Nanobody replacements against a Commensalibacter helix-turn-helix regulator

The surface covered by this nanobody was a mostly helical face of a helix-turn-helix transcriptional regulator from Commensalibacter. It combined a hydrophobic patch of aromatic and aliphatic side chains with acidic and polar residues on the neighbouring helices. None of these binders was made or tested, and all structures and binding outcomes were computed.

Target sequence: MNDKEENKITRFQKDYEKLLKKYNLGHVINPIIGFDLIALMANFSEREVRRRAKDSDFPPIYQMSYKNKGYKLHDVQQWIDSHKI

Starting nanobody: QVKLEESGGGSVQTGGSLRLTCAASGRYSKFGTMGWFRQAPGKEREFVSGISAFGLPGGYADSVKGRFTISRDNAKNTVDLQMNSLKPEDTAIYYCAARYGFPRSRDPSEYDYWGQGTQVTVSS

Folding the sequences together gives this model.
């Protein structure tokens, strides 16, 4: 493993840990998530996720409060799986 | 650095059950996707099941759907494969595999890390 690959892996570990904490993953089942986690899950940029969010087959949005809106984690995973073979 | 260790293999009769566990350890051992592949003698390694860190339900090969269940424990950094209603055609070496990406893949070439494998033998 060269230094460039190790730096990319370290960045992935940091992004993974940051989003685990942000969404309290492992303690909340099927949380409401935003484009930051969707982008990581789909291996897309957030811009690409915003573009895909206009498609009719993109998961429905939920709003739990004025500032707590987003997508259900399980719906997002199902959507990703339907576009990967 | 990264180690994937399978356990739980063995011999059972047709209709029996086994539970395989894969434990990931070492530096950079948090993976977006983990899964199971199997290889019978003289055959290519084939996808059995995969699960992302956040993905439920798991994905399954058609040949194991309804009989096998994959689960993941992020706190223990383990992935389990519960194998029920086992058949002789399930006889194979079962390999744990992992990749950093979250989309699941049935292609073994997309997985970066592999365990040494555990033998499952199903007698008639």

Numbering is sequential along each chain and follows no antibody scheme. In the starting model, the binder's CDR1 lay along the helix bearing target E6, I9, T10 and Q13. Binder F54 in CDR2 and F102 in CDR3 shared the hydrophobic patch, while binder S52 and R104 reached target Q77 and D81, respectively. Each mutant was built on the best design so far, the incumbent, and compared with it.

1. Following Y28T, the complex showed impaired predicted binding. Binder Y28 in CDR1 had hydrogen-bonded to target E6 and T10 and rested against E6, I9 and Q13. A short, beta-branched threonine may have fitted that helix face poorly, but the mutant could not be placed reliably, so its contacts were unknown. The starting design stayed.

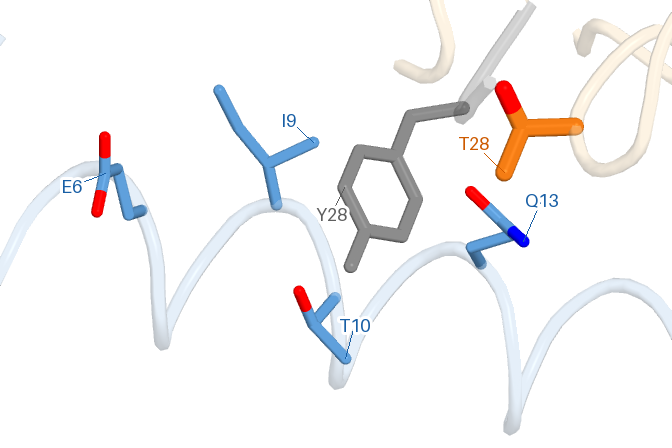
Y28T beside target E6, I9, T10 and Q13, with the old side chain gray, the new one orange and target residues blue. The close-ups each come from a single predicted structure, whose polar contacts are dashed; the text goes by what most predictions agree on, which may be fewer bonds.

2. It seemed from the prediction that R27K+Y28M+F102S was unfavorable to binding. Besides altering Y28, it replaced binder R27, which had formed a salt bridge with target E6, and F102, which had lain against target F12, Y16, L40 and M41. Serine could hardly cover that greasy surface, but with no dependable pose and several replacements at once, the cause stayed open.

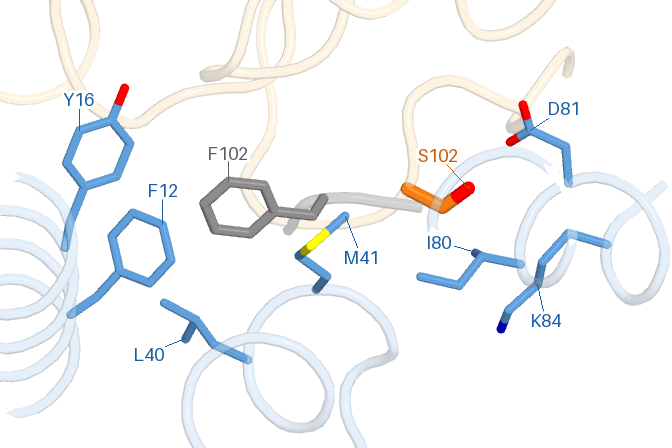
F102S, overlaid on the earlier pose, near target F12, Y16, L40 and M41.

3. The predicted consequence of L56I was roughly preserved binding. In CDR2, leucine had touched target H74, and isoleucine also reached L73 and Q77. Meanwhile binder S52 lost its hydrogen bond to target Q77, and binder F54 lost contact with target L20. The gains and losses may have cancelled, and the incumbent was kept.

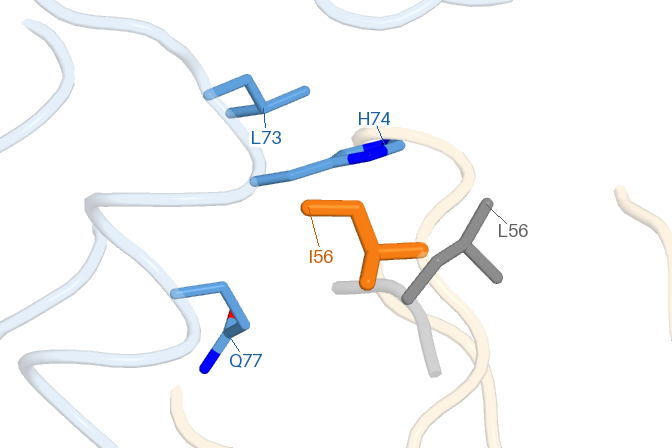
L56I with target L73, H74 and Q77.

4. The Y28D+F54L+G55I mutant was expected to bind more weakly than the incumbent. Binder F54 had nestled among target L20, L25, L37, M41 and L73, while the adjacent G55 only grazed target Q77. Leucine might have underfilled the patch, or isoleucine crowded the loop, but no trustworthy pose emerged and neither effect could be separated from Y28D.

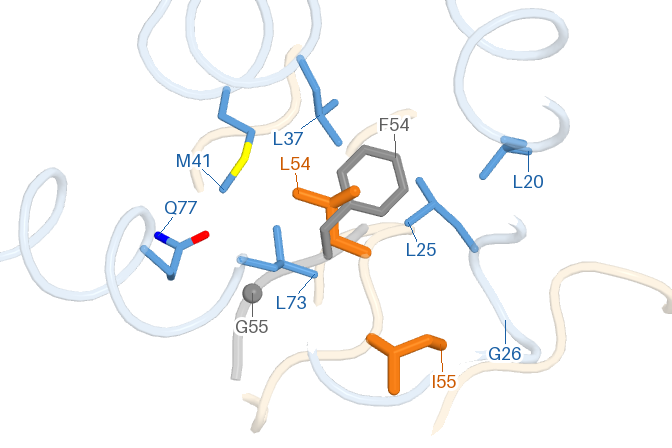
F54L+G55I among target L20, L25, L37, M41, L73 and Q77.

5. For Y28D alone, computed binding was on par with the incumbent's, and the replacement was not adopted. Aspartate stayed against target I9 and Q13 but gave up the hydrogen bonds to E6 and T10. Those bonds and the aromatic ring therefore looked dispensable. The contacts did not explain why aspartate was tolerated when threonine was not.

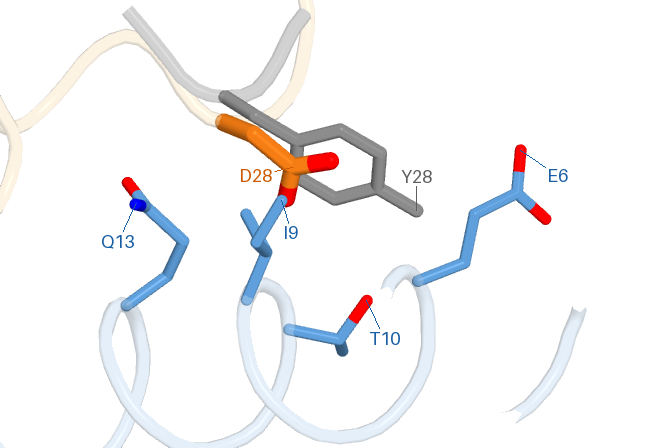
Y28D beside target E6, I9, T10 and Q13.

6. The target was predicted to associate with the Y100I mutant less readily than with the incumbent. Binder Y100 in CDR3 had leaned on target I9 and F12. Isoleucine kept the position hydrophobic, so shape was a plausible problem, perhaps its branching next to the backbone. The mutant's placement was too uncertain to confirm this.

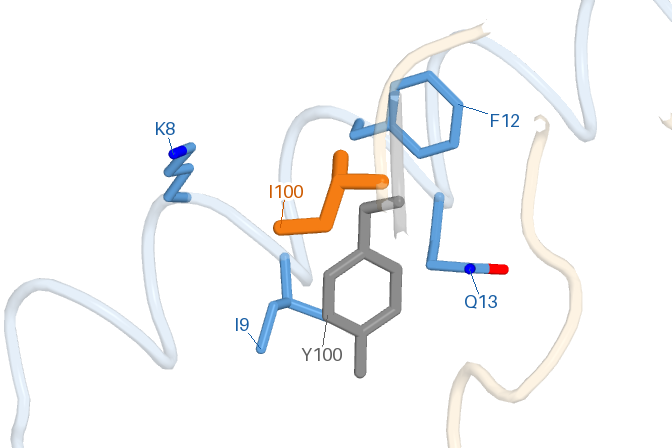
Y100I near target K8, I9, F12 and Q13.

7. Following Y100E, modelled binding was impaired, and no reliable pose was found. The tyrosine's partners, target I9 and F12, were both nonpolar. A carboxylate there would probably have paid to shed water and received little in return.

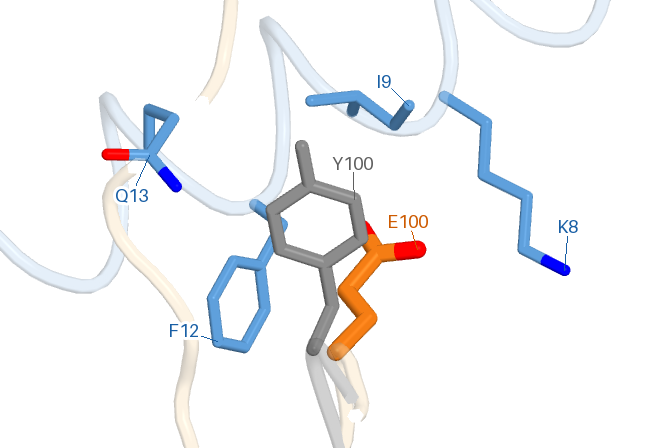
Y100E near target K8, I9, F12 and Q13.

8. Placed in the incumbent, S52R+G55R+Y100P seemed unfavorable to predicted binding. It put long cations into CDR2, where serine had hydrogen-bonded to target Q77 and glycine had skimmed it. It also exchanged the CDR3 ring on target I9 and F12 for a backbone-restricting proline. The binding geometry was unresolved, and the result was no verdict on any single replacement.

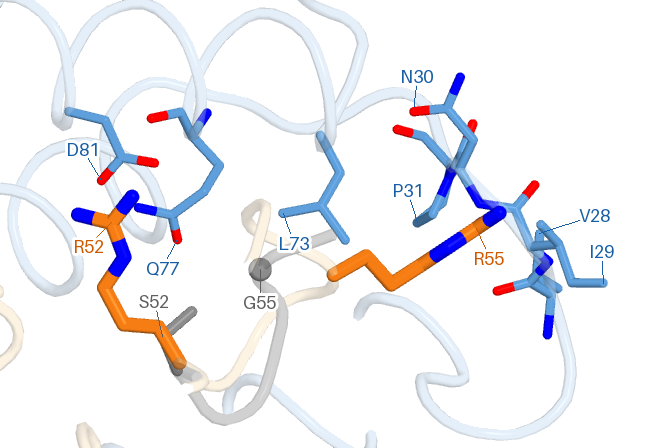
S52R+G55R, overlaid on the earlier pose, with target V28, I29, L73, Q77 and D81.

9. The computed consequence of Y28M was weakened binding, without a credible pose. Methionine offered flexible hydrophobic bulk but nothing like tyrosine's hydroxyl. Given that aspartate had been tolerated, greasiness alone did not appear to be what the site beside target I9 and Q13 needed.

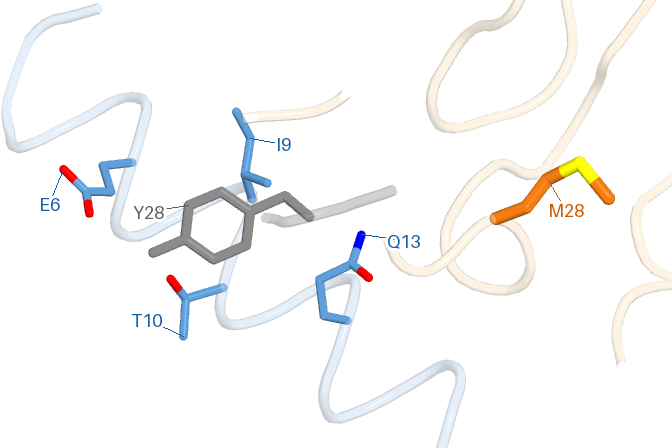
Y28M, overlaid on the earlier pose, beside target E6, I9, T10 and Q13.

10. The Y100L mutant was expected to bind about as well as the incumbent, which stayed. Leucine kept the contact with target F12 and lost I9, while the backbone of binder F102 gained a hydrogen bond to target Q77. Set beside Y100I and Y100E, this suggested that the position accepted hydrophobic bulk without beta-branching, aromatic or not.

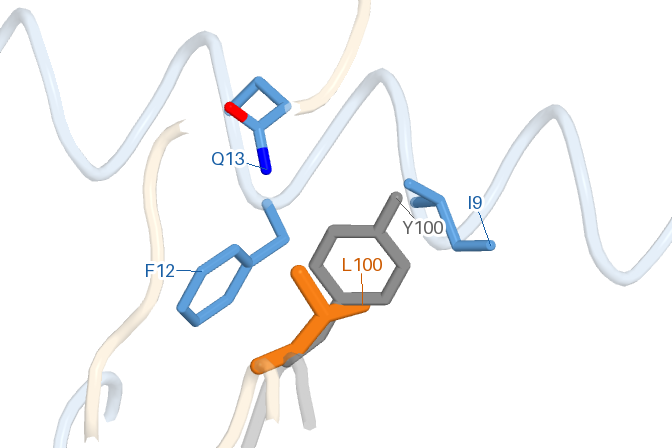
Y100L with target I9, F12 and Q13.

11. In the case of R104Q, predicted binding was level with the incumbent's. The CDR3 arginine had formed a salt bridge with target D81, whereas glutamine only brushed Q77 and D81. That bridge apparently added little, as is common when ion pairs compete with water. R104 was retained.

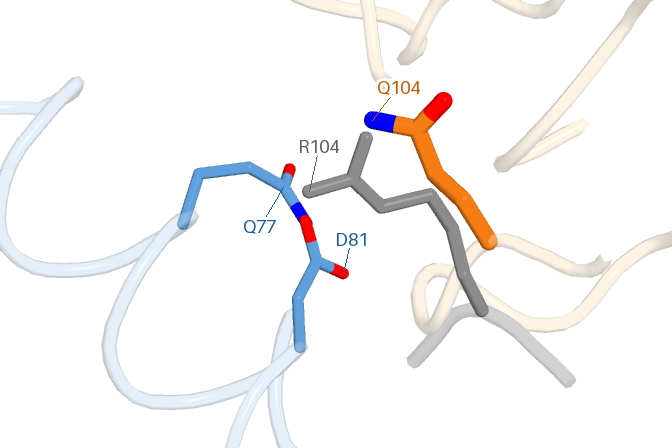
R104Q with target Q77 and D81.

12. The target was modelled to associate with Y28V+F54H+Y113W less readily than with the incumbent. Valine removed the CDR1 tyrosine, histidine made the CDR2 ring on the hydrophobic patch more polar, and tryptophan enlarged a CDR3 residue that had scarcely reached target M1 and I9. Any of these could have hurt, and there was no firm pose to inspect.

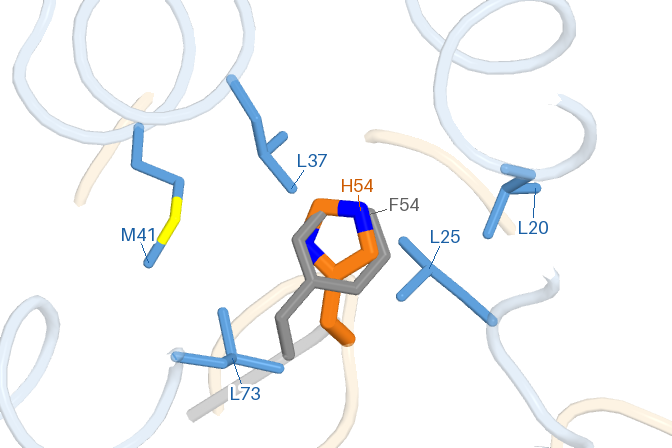
F54H, overlaid on the earlier pose, among target L20, L25, L37, M41 and L73.

13. Following S52R, the complex showed greatly improved predicted binding, and this mutant became the incumbent. Serine's hydrogen bond to target Q77 gave way to a salt bridge with target D81. Arginine presumably had both the length and the charge to engage that carboxylate from CDR2. The same replacement had been present in mutant 8, where its companions apparently masked its value.

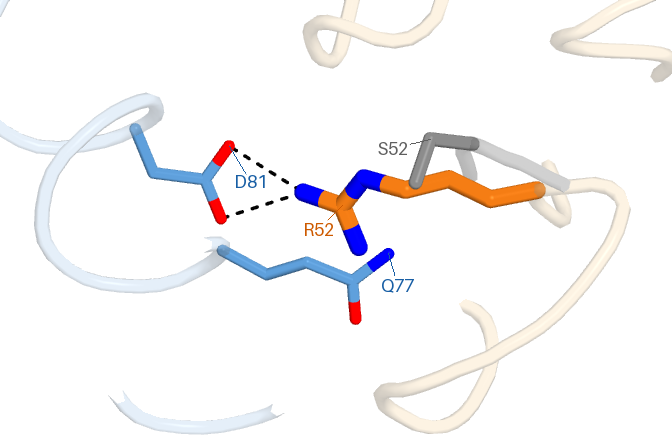
S52R with target Q77 and D81.

14. It seemed that S29F+G32K+L56D, placed in the new incumbent, was highly unfavorable to computed binding. In CDR1, S29 and G32 had made only glancing contact with target Q13 and F12, respectively. Binder L56 had by now settled against target H74 and Q77, with a backbone hydrogen bond to Q77. Crowding in CDR1 or an acid near target D81 could have been responsible, but the mutant could not be positioned with confidence.

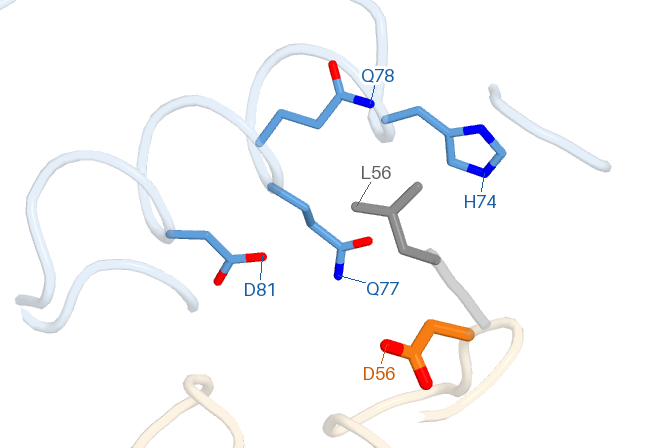
L56D, overlaid on the earlier pose, near target H74, Q77, Q78 and D81.

15. The predicted consequence of L56I, this time alongside R52, was weakened binding. Isoleucine again touched target L73, H74 and Q77, but the backbone hydrogen bond to Q77 disappeared. Binder N74 gained a hydrogen bond to target Y16 and a contact with L20, evidently without compensating. Leucine had lacked that backbone bond in the starting design, which might explain why the same replacement had been neutral there.

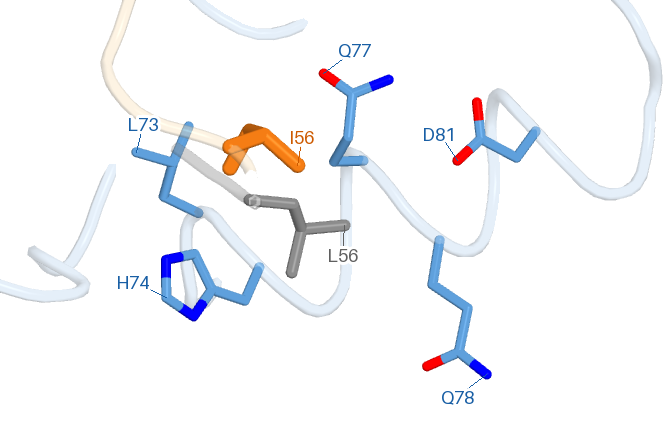
L56I near target L73, H74, Q77, Q78 and D81.

16. The Y28H+G55N+P103R mutant was expected to bind far more strongly than the incumbent, and all three replacements were carried forward with R52. Binder H28 kept the hydrogen bond to target T10 and the contacts with I9 and Q13, while letting go of E6. Where glycine had hardly engaged the target, N55 hydrogen-bonded to the loop backbone at target L25 and V28. Binder R103 preserved proline's contacts with target I80 and I85 and added a hydrogen bond to the I85 backbone. Pairing polar side chains with available backbone groups plausibly helped, though no replacement was tried alone and none could take the credit.

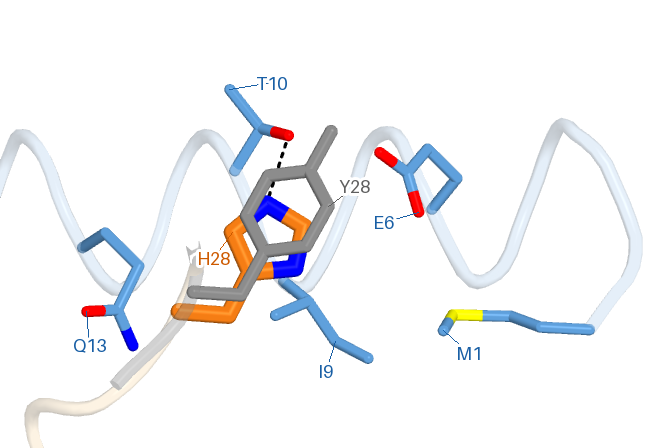
Y28H beside target M1, E6, I9, T10 and Q13.

17. For R52Y, computed binding was weaker than the incumbent's. Tyrosine still lay against target Q77 and hydrogen-bonded to D81, but the salt bridge was gone, and binder N55 lost its bond to the backbone of target V28. With both serine and tyrosine trailing arginine, positive charge seemed to matter here as well as reach.

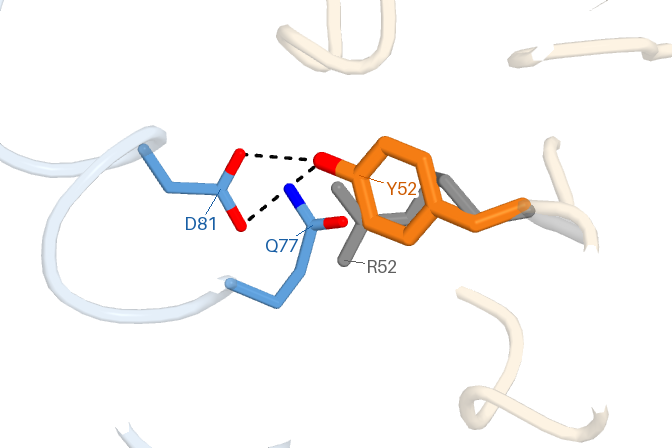
R52Y with target Q77 and D81.

18. The target was predicted to associate with the G32S mutant far less readily than with the incumbent. Glycine had only skimmed target F12, whereas serine pressed against Y16, and binder F54 and F102 gained contacts with target L73 and Y16, respectively. However, binder K30 lost its salt bridge to target E17 and its packing against Q13 and Y16. Even a small side chain at position 32 may have shifted CDR1 enough to outweigh the new contacts.

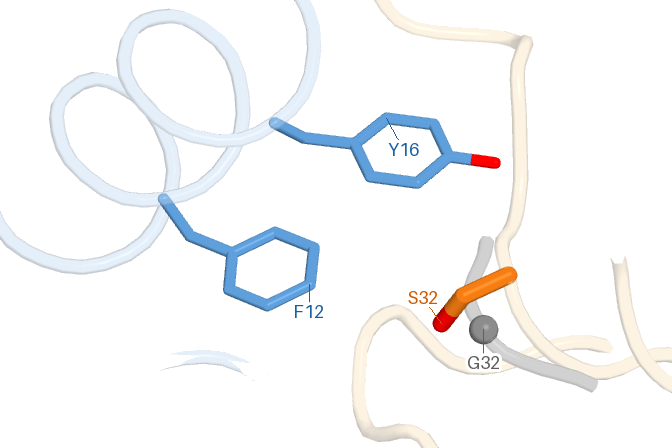
G32S with target F12 and Y16.

19. Following R52Y+F102I+R104Y, predicted binding was severely impaired, and the nanobody took a different pose. Both replaced arginines had formed salt bridges with target D81. Binder Y52 now hydrogen-bonded to target Q77 and the M41 backbone, and binder Y104 to Q77 as well. Binder I102 met target F12, Y16 and L40, but lost phenylalanine's contact with M41 and its backbone bond to Q77. Releasing D81 may have let the binder shift, although the replacements' effects could not be separated.

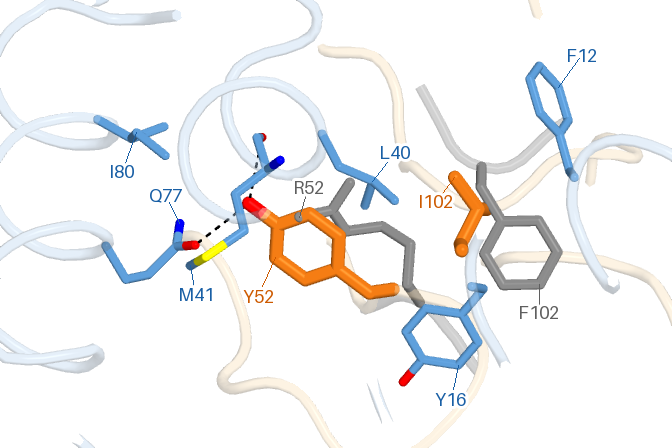
R52Y+F102I, with the old binder overlaid on the new pose, near target F12, Y16, L40, M41 and Q77.

The best design overall was mutant 16, which differed from the start by Y28H+S52R+G55N+P103R. It was predicted to bind far better than the starting nanobody, and its interface was modelled with confidence.

Final sequence: QVKLEESGGGSVQTGGSLRLTCAASGRHSKFGTMGWFRQAPGKEREFVSGIRAFNLPGGYADSVKGRFTISRDNAKNTVDLQMNSLKPEDTAIYYCAARYGFRRSRDPSEYDYWGQGTQVTVSS

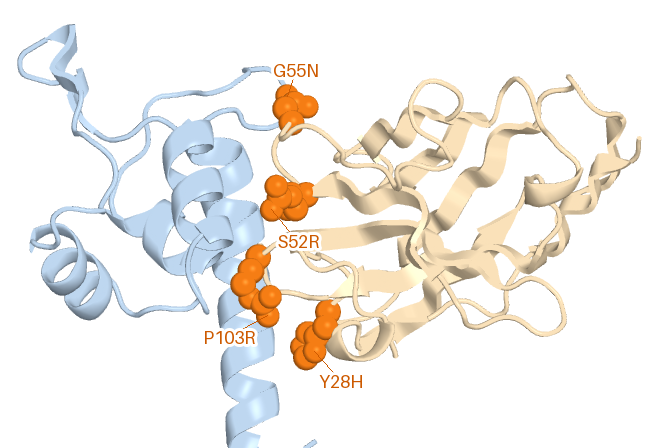
The whole final complex, with the target pale blue, the binder pale orange and the side chains that differ from the start as orange spheres.

The predictions most clearly favored a long, positive side chain at binder position 52, paired with target D81. Binder R104 reached the same aspartate, though glutamine could stand in for it in the starting design. They also favored H28, N55 and R103 as a set, supplying hydrogen bonds to target T10 and to the backbone of target L25, V28 and I85.

The favored designs kept binder F54 and F102 on the hydrophobic patch formed by target F12, Y16, L20, L25, L37, L40 and M41. Every mutant that replaced either ring fared worse, though always with other replacements present. Binder position 100 suited tyrosine or leucine against target F12, and position 56 preferred leucine to isoleucine once R52 was in place. In CDR1, the best model paired binder R27 and K30 with target E6 and E17, and kept glycine at binder position 32.

On the binder, the predictions argued against threonine or methionine at 28, even a side chain as small as serine at 32, isoleucine or glutamate at 100, and giving up the charge at 52. They also disfavored extra packing when it came at the cost of the K30 salt bridge or the L56 backbone hydrogen bond.